The starting design is an antibody Fv, a pair of heavy-chain and light-chain variable domains, modelled against a pyocin activator PrtN family protein from Pseudomonas oryzihabitans. All structures and binding outcomes here are computed predictions, and none comes from an experiment.

Target sequence: MNTLDQLRRAFDTPTPTITQVREKFFPNLQTDKYLLRLIRAGKVQLKADKLWDSPKSPYVVHLTDLAAFLDARAGQHQAPTAAAPDAAA

Starting design: VH: QVQLVQSGGGVVQPRRSLRLSCAASGFTFSDYSMHWVRQAPGKGLEWVAVIWAEFNLKYYADSVKGRFTVSRDNSKNTLYLQMNSLRAEDTSVYYCARGKGDALTKIALNFALETWGQGTLVTVSS VL: QPVLTQPPSASGSPGQRVTISCSGSSSDAGGIRVNWYQQLPGTAPKLLIYSNNKRPSGVPDRFSGSKSGTSASLAISGLQSEDEAVYYCAAPDPSDIFTAVFGGGTKLTVL

The predicted pose of the binder on its target:
């Protein structure tokens, strides 16, 4: 199961709020405001958009963007090149 | 009771491989992020790796990227650390640890490490 | 690269209050929750404080945590000989929040 399919099972919307995303993936960040600041500074390479044009509209994250962000972070830890000897224990 | 029991350590030559195991009991293993932390003799703690509760995502400290692989087998309640291309500076006591969880919310990642294994020594020497 | 800076040592007499500092090297550390660990000699670390100031079940209330800006503190009141240990702060790296760092540790001696 790919990351996007897992996200669709974890959230019941294609656009979870920034609060829902922070509580699940960034629990060591204290506030939504701080997470949004990290996003705007480019330190968290994730898009957060408002659902509608209002000061009261929540910021949301599209699951496709969240999946791409998580996969890009995971890709930085790719397995080494093949050819390492396998010593049976 | 919540328990993590470690195995798989030992003495190994440089550039060789070793796999550490961490057997869990007393909790729903698949609900928790699992971590590896190491401590060189007489030194401080160094975070090494995490595998998430969900999404099967893995993250590593720069010092081990490309050499170590964390994995889990939820059917066996077991966490693993595969250590390849071992170096003398990898000599440490290795701890497995469980990230703090919430029964109502399945937190994918938590760096509050509430339960620790007993540690296992890995010595890399010529 | 973020560094959590702790003094290498601290000391106090029984019954006194000791504080141990943990300073972040980045201005972003102000929005990051800090955890504290106690490591008694020859044992695995134990979670002492999480989320800046919360105590897990079984940790005495003479241990407390606080955070102001980029600096966190662990306070131990009513110091006891059994508190002699190494104390570590820990936090996610604000530039890569899926990874974490520990401070260098503070060895507390009870005089």
């Amino acid at each position: 199961m790919n990351t996007l399919d897992q996200l669709r099972r974890a959230f019941d919307t294609p656009t979870p709020t920034i609060t829902q995303v922070r509580e699940k993936f960034f629990p060591n960040l204290q506030t939504d405001k701080y997470l949004l600041r990290l996003i705007r500074a480019g330190k968290v390479q994730l898009k957060a958009d408002k659902l509608w044009d209002s000061p009261k509209s929540p910021y949301v994250v599209h699951l496709t963007d969240l999946a791409a962000f998580l996969d890009a972070r995971a890709g930085q830890h790719q397995a080494p090149t093949a050819a390492a000897p396998d010593a049976a224990a | 009771q919540v328990q993590l029991v470690q195995s798989g350590g030992g003495v190994v030559q440089p550039r060789r491989s070793l796999r550490l195991s961490c057997a869990a009991s007393g909790f729903t293993f698949s609900d928790y992020s699992m971590h590896w932390v190491r401590q060189a003799p007489g030194k401080g703690l160094e975070w090494v790796a995490v595998i998430w509760a969900e999404f099967n995502l893995k993250y590593y400290a720069d010092s081990v990227k490309g050499r170590f692989t964390v994995s889990r087998d939820n059917s066996k309640n077991t966490l693993y650390l595969q250590m390849n291309s071992l170096r003398a500076e990898d000599t440490s006591v290795y701890y497995c640890a469980r990230g703090k969880g919430d029964a109502l919310t399945k937190i994918a990642l938590n760096f509050a490490l509430e339960t620790w294994g007993q540690g296992t020594l890995v010595t890399v020497s010529s | 690269q973020p560094v959590l800076t702790q003094p290498p040592s601290a000391s106090g007499s029984p019954g006194q209050r000791v504080t141990i500092s943990c300073s972040g090297s980045s201005s972003d550390a102000g929005g990051i929750r800090v955890n504290w660990y106690q490591q008694l000699p020859g044992t695995a670390p134990k979670l002492l404080i999480y989320s800046n100031n919360k105590r897990p079940s079984g940790v005495p209330d003479r241990f407390s945590g606080s955070k102001s800006g980029t600096s966190a503190s662990l306070a131990i009141s009513g110091l006891q000989s059994e508190d002699e240990a190494v104390y570590y702060c820990a936090a996610p790296d604000p530039s890569d929040i899926f990874t974490a760092v520990f401070g260098g540790g503070t060895k507390l001696t009870v005089l």

Residues are numbered sequentially along each chain, not by an antibody scheme.

The heavy chain lies mainly against the target's helices. In CDR-H2, Trp52, Phe55 and Leu57 cover a nonpolar patch that includes target Leu7, Phe25, Leu70 and Ala74, while heavy-chain Glu54 forms a salt bridge with target Lys24. The light chain follows the target loop from Phe26 to Gln30. CDR-L1 makes backbone hydrogen bonds to this loop and reaches target Tyr34 beyond it, while Ile97 and Phe98 of CDR-L3 rest against target Phe26.

## Round 1: light-chain Asp96→Ser

If light-chain Asp96→Ser is tested, it should come out behind the working design, which for now is the starting one.

In CDR-L3, Asp96 forms a salt bridge with Arg73 on a target helix. Serine is shorter and neutral, and keeps no lasting contact. Heavy-chain Tyr59 gains a hydrogen bond to the backbone of target Leu70, but this apparently cannot repay the lost charge pair. Aspartate stays.

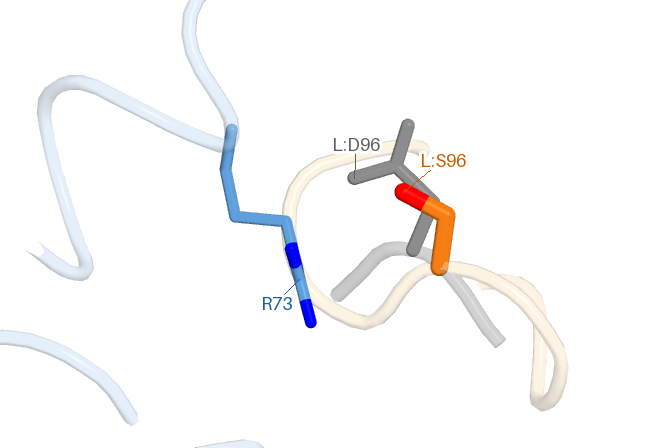
Light-chain Asp96→Ser beside target Arg73, with the old side chain in gray, the new one in orange and the target in blue. Here and below, any dashes link polar atoms that lie close in one sampled model; only those that persist from model to model count as bonds in the text.

## Round 2: light-chain Asp96→Gln

Versus the working design, light-chain Asp96→Gln is predicted to bind worse.

Glutamine is longer than serine, yet it also fails to hold target Arg73. The heavy-chain Tyr59 bond appears again, and the backbone of heavy-chain Phe55 loses its hydrogen bond to target Gln6. Since both neutral, polar replacements fall short, the negative charge is probably what matters. The change is dropped.

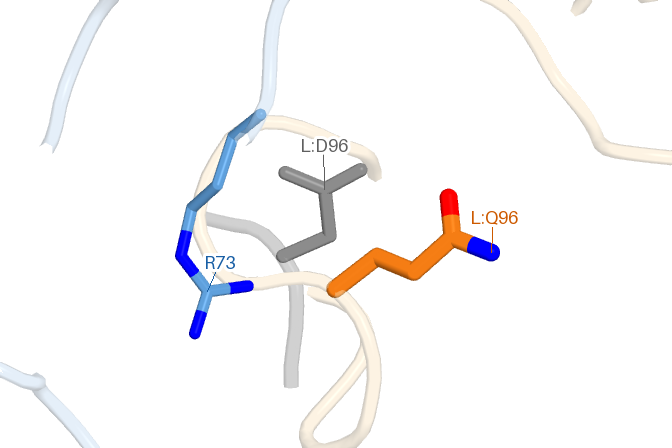
Light-chain Asp96→Gln beside target Arg73.

## Round 3: heavy-chain Ser33→Asn

Once heavy-chain Ser33→Asn is introduced, the Fv is expected to bind neither more tightly nor more weakly.

Neither residue at this CDR-H1 position steadily engages the target. Elsewhere, light-chain Ile97 gains contact with target Leu38, while heavy-chain Trp52 leaves target Leu70 and the CDR-H3 backbone loses its hydrogen bonds to target Lys24. These shifts may offset one another. Serine stays.

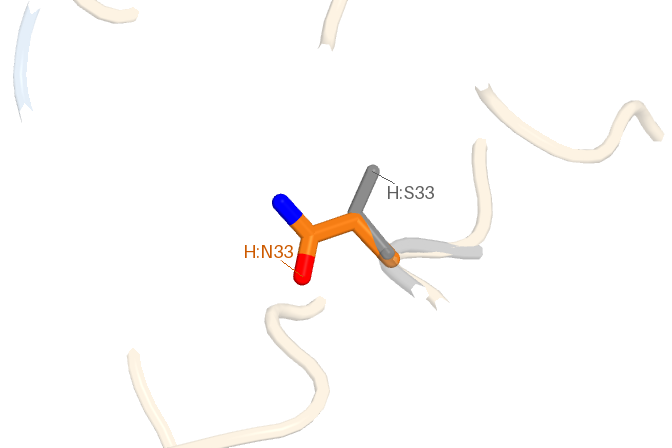
Heavy-chain Ser33→Asn, with no target residue near enough to draw.

## Round 4: light-chain Pro92→Lys

Relative to the working design, light-chain Pro92→Lys is predicted to strongly disfavor complex formation.

Pro92, in CDR-L3, sits against Asn28 of the target loop. With lysine the complex cannot be placed reliably, so there are no new contacts to interpret. One possibility is that a long, charged side chain cannot be accommodated so close to the loop. The change is dropped.

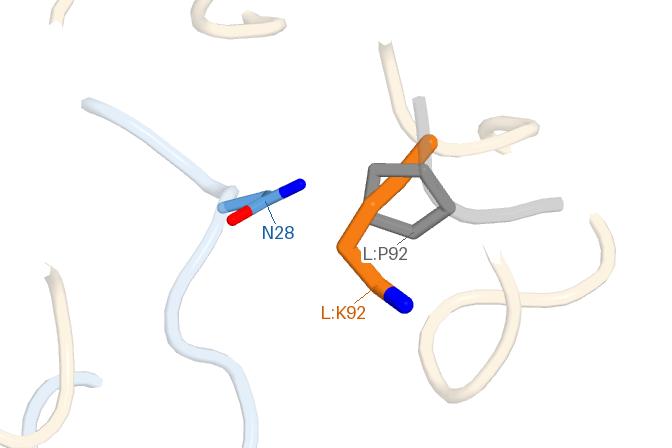
Light-chain Pro92→Lys with target Asn28.

## Round 5: light-chain Gly31→His

If light-chain Gly31→His is tested, it should come out ahead of the working design.

Glycine at this CDR-L1 position offers only a backbone-to-backbone hydrogen bond with target Gln30. Histidine keeps that bond, lies against target Tyr34 and hydrogen-bonds to target Arg37. A ring that is both flat and polar plausibly suits this mixed aromatic and charged surface. Nearby, the backbone of light-chain Gly30 gains a bond to target Gln30, and light-chain Ile32 eases away from target Tyr34. His31 joins the working design.

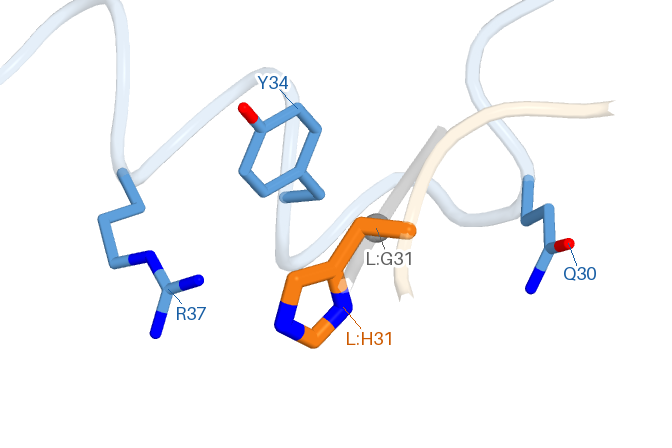
Light-chain Gly31→His with target Gln30, Tyr34 and Arg37.

## Round 6: light-chain Arg33→Trp

Versus the working design, light-chain Arg33→Trp is computed to bind worse.

Arg33 of CDR-L1 sits near target Arg22, a potentially repulsive pairing. Tryptophan removes that pairing while keeping the hydrogen bonds to the backbone of target Pro27 and Asn28, and the close fit with target Asn28 and Gln30. The contacts therefore do not explain the loss. Removing a like charge is no guarantee of improvement, and arginine stays.

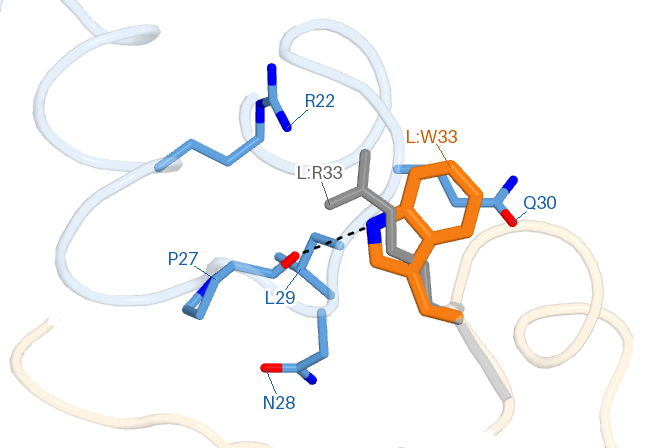
Light-chain Arg33→Trp with target Arg22 and Pro27 through Gln30.

## Round 7: light-chain Ile32→Phe

Once light-chain Ile32→Phe is introduced, the Fv is predicted to become a tighter binder.

In the working design, this CDR-L1 isoleucine only grazes target Asn28, Leu29, Gln30 and Tyr34. Phenylalanine settles against target Leu29 and Tyr34. Its larger ring probably fills space between the target's loop and helix that isoleucine leaves open. Phe32 is carried forward alongside His31 in the light chain.

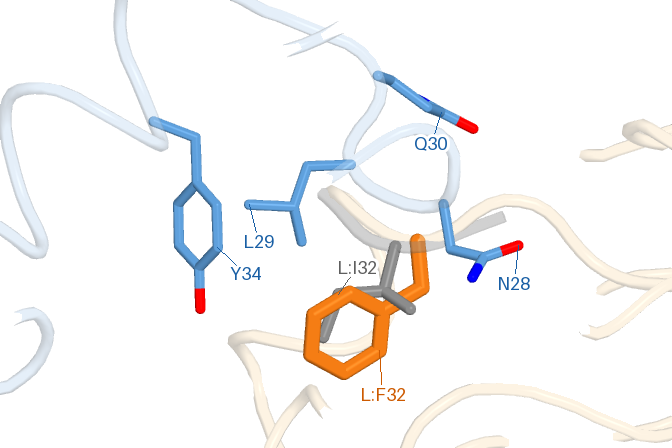
Light-chain Ile32→Phe with target Asn28, Leu29, Gln30 and Tyr34.

## Round 8: light-chain Gly30→Asp

Relative to the working design, light-chain Gly30→Asp seems, as modelled, to disfavor complex formation.

The backbone of this CDR-L1 glycine hydrogen-bonds to target Gln30, whereas aspartate hardly reaches it. Light-chain Lys67 also loses its bond to that glutamine, and heavy-chain Phe55 loses contact with target Lys24. Glycine may permit a backbone shape that aspartate adopts less readily, and it is retained.

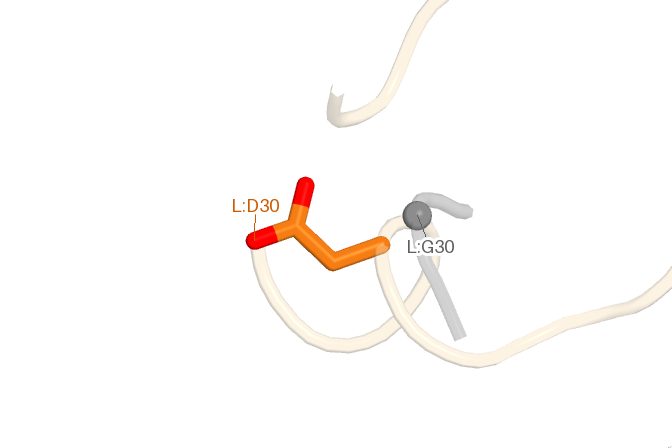
Light-chain Gly30→Asp, with no target residue close enough to be shown.

## Round 9: light-chain Pro92→Gly

If light-chain Pro92→Gly is tested, it should finish ahead of the working design.

Glycine gives up most of proline's contact with target Asn28, and the Fv shifts on the target. Light-chain Asp28 gains a salt bridge with target Arg37, light-chain His31 a hydrogen bond to target Thr31, and light-chain Phe32 contact with target Asn28. The heavy chain loses some contacts with target Lys24 and Pro27.

Removing the rigid proline ring may let CDR-L1 seat more closely. A shortage of room here would also fit the poor result with lysine. Gly92 joins the working design.

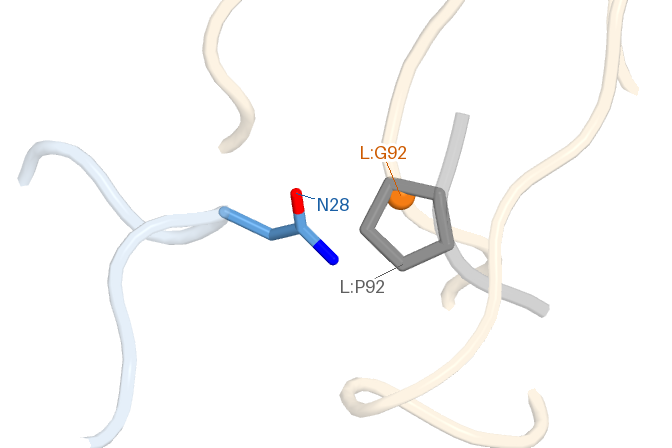
Light-chain Pro92→Gly with target Asn28.

## Round 10: heavy-chain Glu54→Trp

Versus the working design, heavy-chain Glu54→Trp is expected to bind worse.

By now this CDR-H2 glutamate lacks its original salt bridge and merely brushes target Gln6. Tryptophan does no more, so its large nonpolar surface finds little to cover. Light-chain His31 also loses its bond to target Thr31, but the local contacts give no clear cause for the result. Glutamate stays.

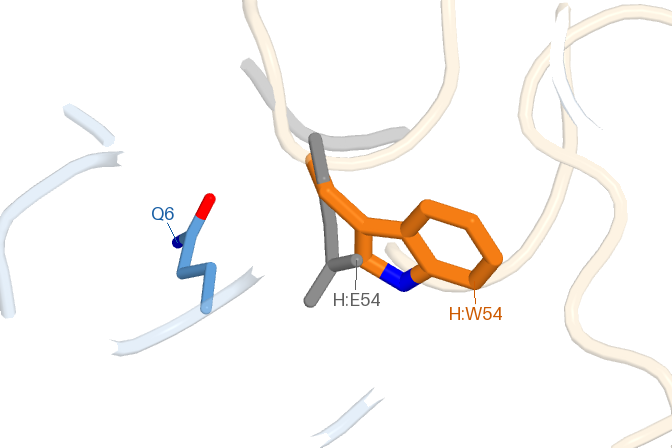
Heavy-chain Glu54→Trp with target Gln6.

## Round 11: light-chain Asn52→Leu

Once light-chain Asn52→Leu is introduced, predicted binding becomes neither appreciably tighter nor weaker.

Asn52, in CDR-L2, hydrogen-bonds to target Gln30. Leucine's side chain cannot, and only skims it. The bond seems to be worth little, as is common when water can take the place of a polar partner. The working design keeps asparagine.

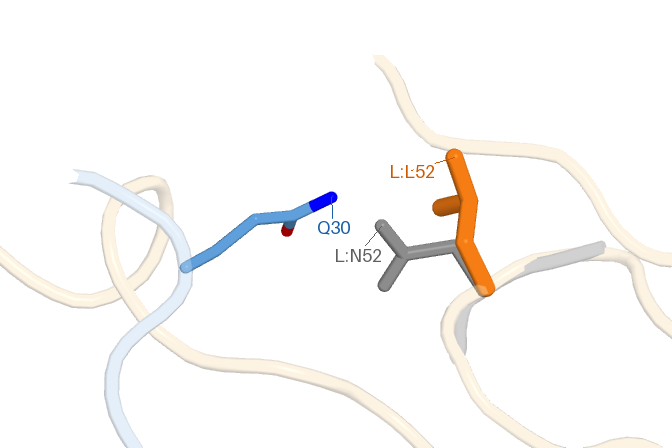
Light-chain Asn52→Leu with target Gln30.

## Round 12: heavy-chain Lys58→Arg

Relative to the working design, heavy-chain Lys58→Arg is predicted to leave complex formation essentially unaffected.

At this CDR-H2 position, both side chains make only glancing contact with target His77 and Gln78. The positive charge is conserved and no new interaction forms, which is consistent with the even result. Lysine stays.

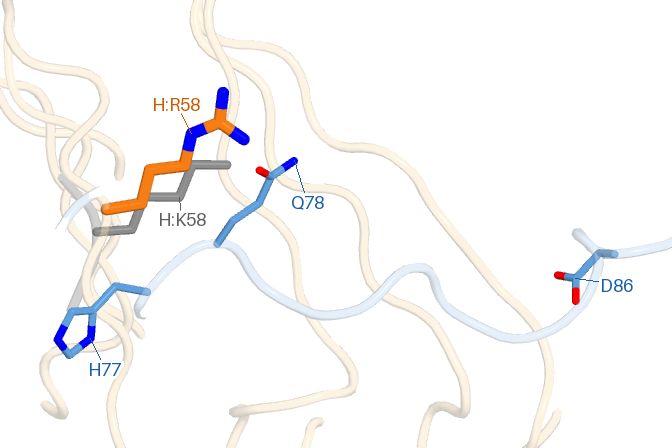
Heavy-chain Lys58→Arg with target His77, Gln78 and Asp86.

## Round 13: light-chain Phe32→Ser

If light-chain Phe32→Ser is tested, it should come out far behind the working design.

Serine trades the ring's contacts with target Asn28, Leu29 and Tyr34 for a hydrogen bond to the backbone of target Asn28. Light-chain His31, Lys67 and Ile97 also lose hydrogen bonds to the target loop, and some added heavy-chain packing does not compensate. Phenylalanine outperforms both isoleucine and serine, which suggests that nonpolar bulk here supports the surrounding interface. Phe32 stays.

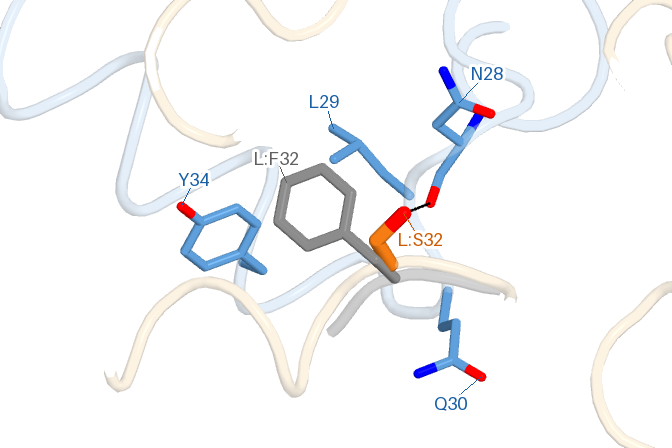
Light-chain Phe32→Ser with target Asn28, Leu29, Gln30 and Tyr34.

## Round 14: heavy-chain Phe55→Leu

Versus the working design, heavy-chain Phe55→Leu is modelled as binding worse.

Phe55 of CDR-H2 nestles among target Thr3, Gln6, Leu7, Phe25 and Leu70. Leucine keeps only target Thr3 and Gln6, losing the hydrophobic partners. The Fv shifts and picks up other contacts, including a hydrogen bond from heavy-chain Thr105 to target Lys24. Although nonpolar, leucine appears too small to span the patch, and the change is dropped.

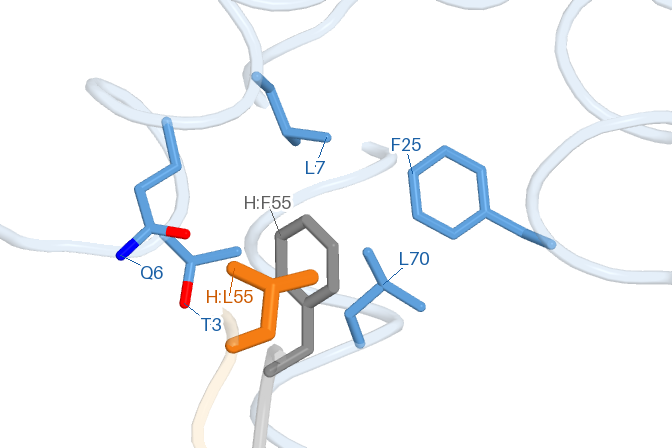
Heavy-chain Phe55→Leu with target Thr3, Gln6, Leu7, Phe25 and Leu70.

## Round 15: heavy-chain Phe55→Glu

Once heavy-chain Phe55→Glu is introduced, the Fv is predicted to become a much weaker binder.

Glutamate holds none of the ring's contacts. The Fv shifts, with heavy-chain Trp52 and Ile107 reaching target Leu70 and Leu7 respectively, while light-chain His31 and Ile97 lose hydrogen bonds to the target loop. Burying a carboxylate among nonpolar groups is costly, which may explain why the loss exceeds that with leucine. Phenylalanine stays.

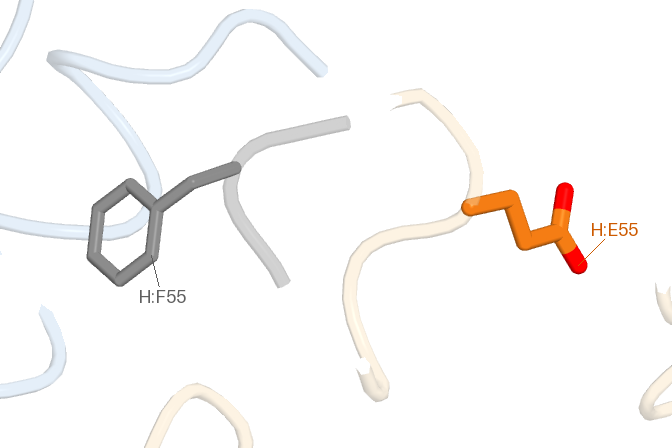
Heavy-chain Phe55→Glu, with the old binder laid onto the new pose and no target residue near enough to draw.

## The resulting design

The best design overall is the one from round 9, carrying light-chain Gly31→His/Ile32→Phe/Pro92→Gly. It is predicted to bind far better than the starting design, and its interface is modelled with confidence.

Final design: VH: QVQLVQSGGGVVQPRRSLRLSCAASGFTFSDYSMHWVRQAPGKGLEWVAVIWAEFNLKYYADSVKGRFTVSRDNSKNTLYLQMNSLRAEDTSVYYCARGKGDALTKIALNFALETWGQGTLVTVSS VL: QPVLTQPPSASGSPGQRVTISCSGSSSDAGHFRVNWYQQLPGTAPKLLIYSNNKRPSGVPDRFSGSKSGTSASLAISGLQSEDEAVYYCAAGDPSDIFTAVFGGGTKLTVL

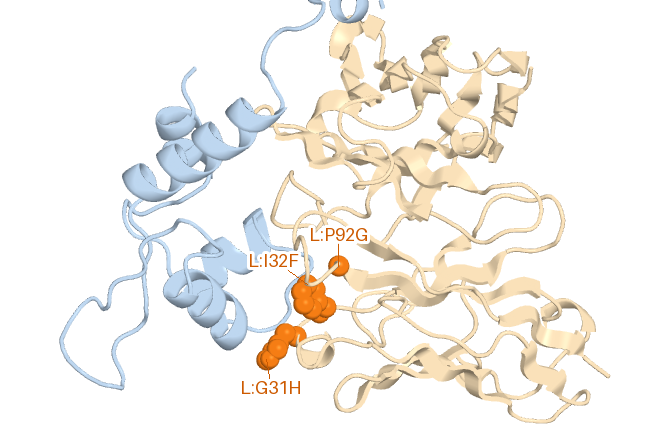
The whole final complex, with the target in pale blue, the binder in pale orange and the side chains that differ from the start as orange spheres.

## What this target wants from a binder

The predictions favor an aromatic anchor on each chain. Heavy-chain Phe55 covers target Leu7, Phe25 and Leu70, and light-chain Phe32 meets target Leu29 and Tyr34. Smaller nonpolar residues do less well at both positions, and the polar or charged replacements tried do far worse. Light-chain Ile97 and Phe98 add nonpolar contact around target Phe26, though neither is varied here.

Along the target loop, the predictions favor a polar ring at light-chain 31, where histidine ends up against target Thr31 and Tyr34. They also favor glycine at light-chain 30 and 92, and arginine over tryptophan at light-chain 33. Aspartate is preferred at light-chain 96 in the starting design, although its salt bridge with target Arg73 is not among the final contacts.

The changes to avoid, by these predictions, are shrinking either anchor, putting lysine at light-chain 92 or aspartate at light-chain 30, and adding tryptophan's bulk at heavy-chain 54. Heavy-chain 33 and 58 and light-chain 52 tolerate the replacements tried, but gain nothing from them.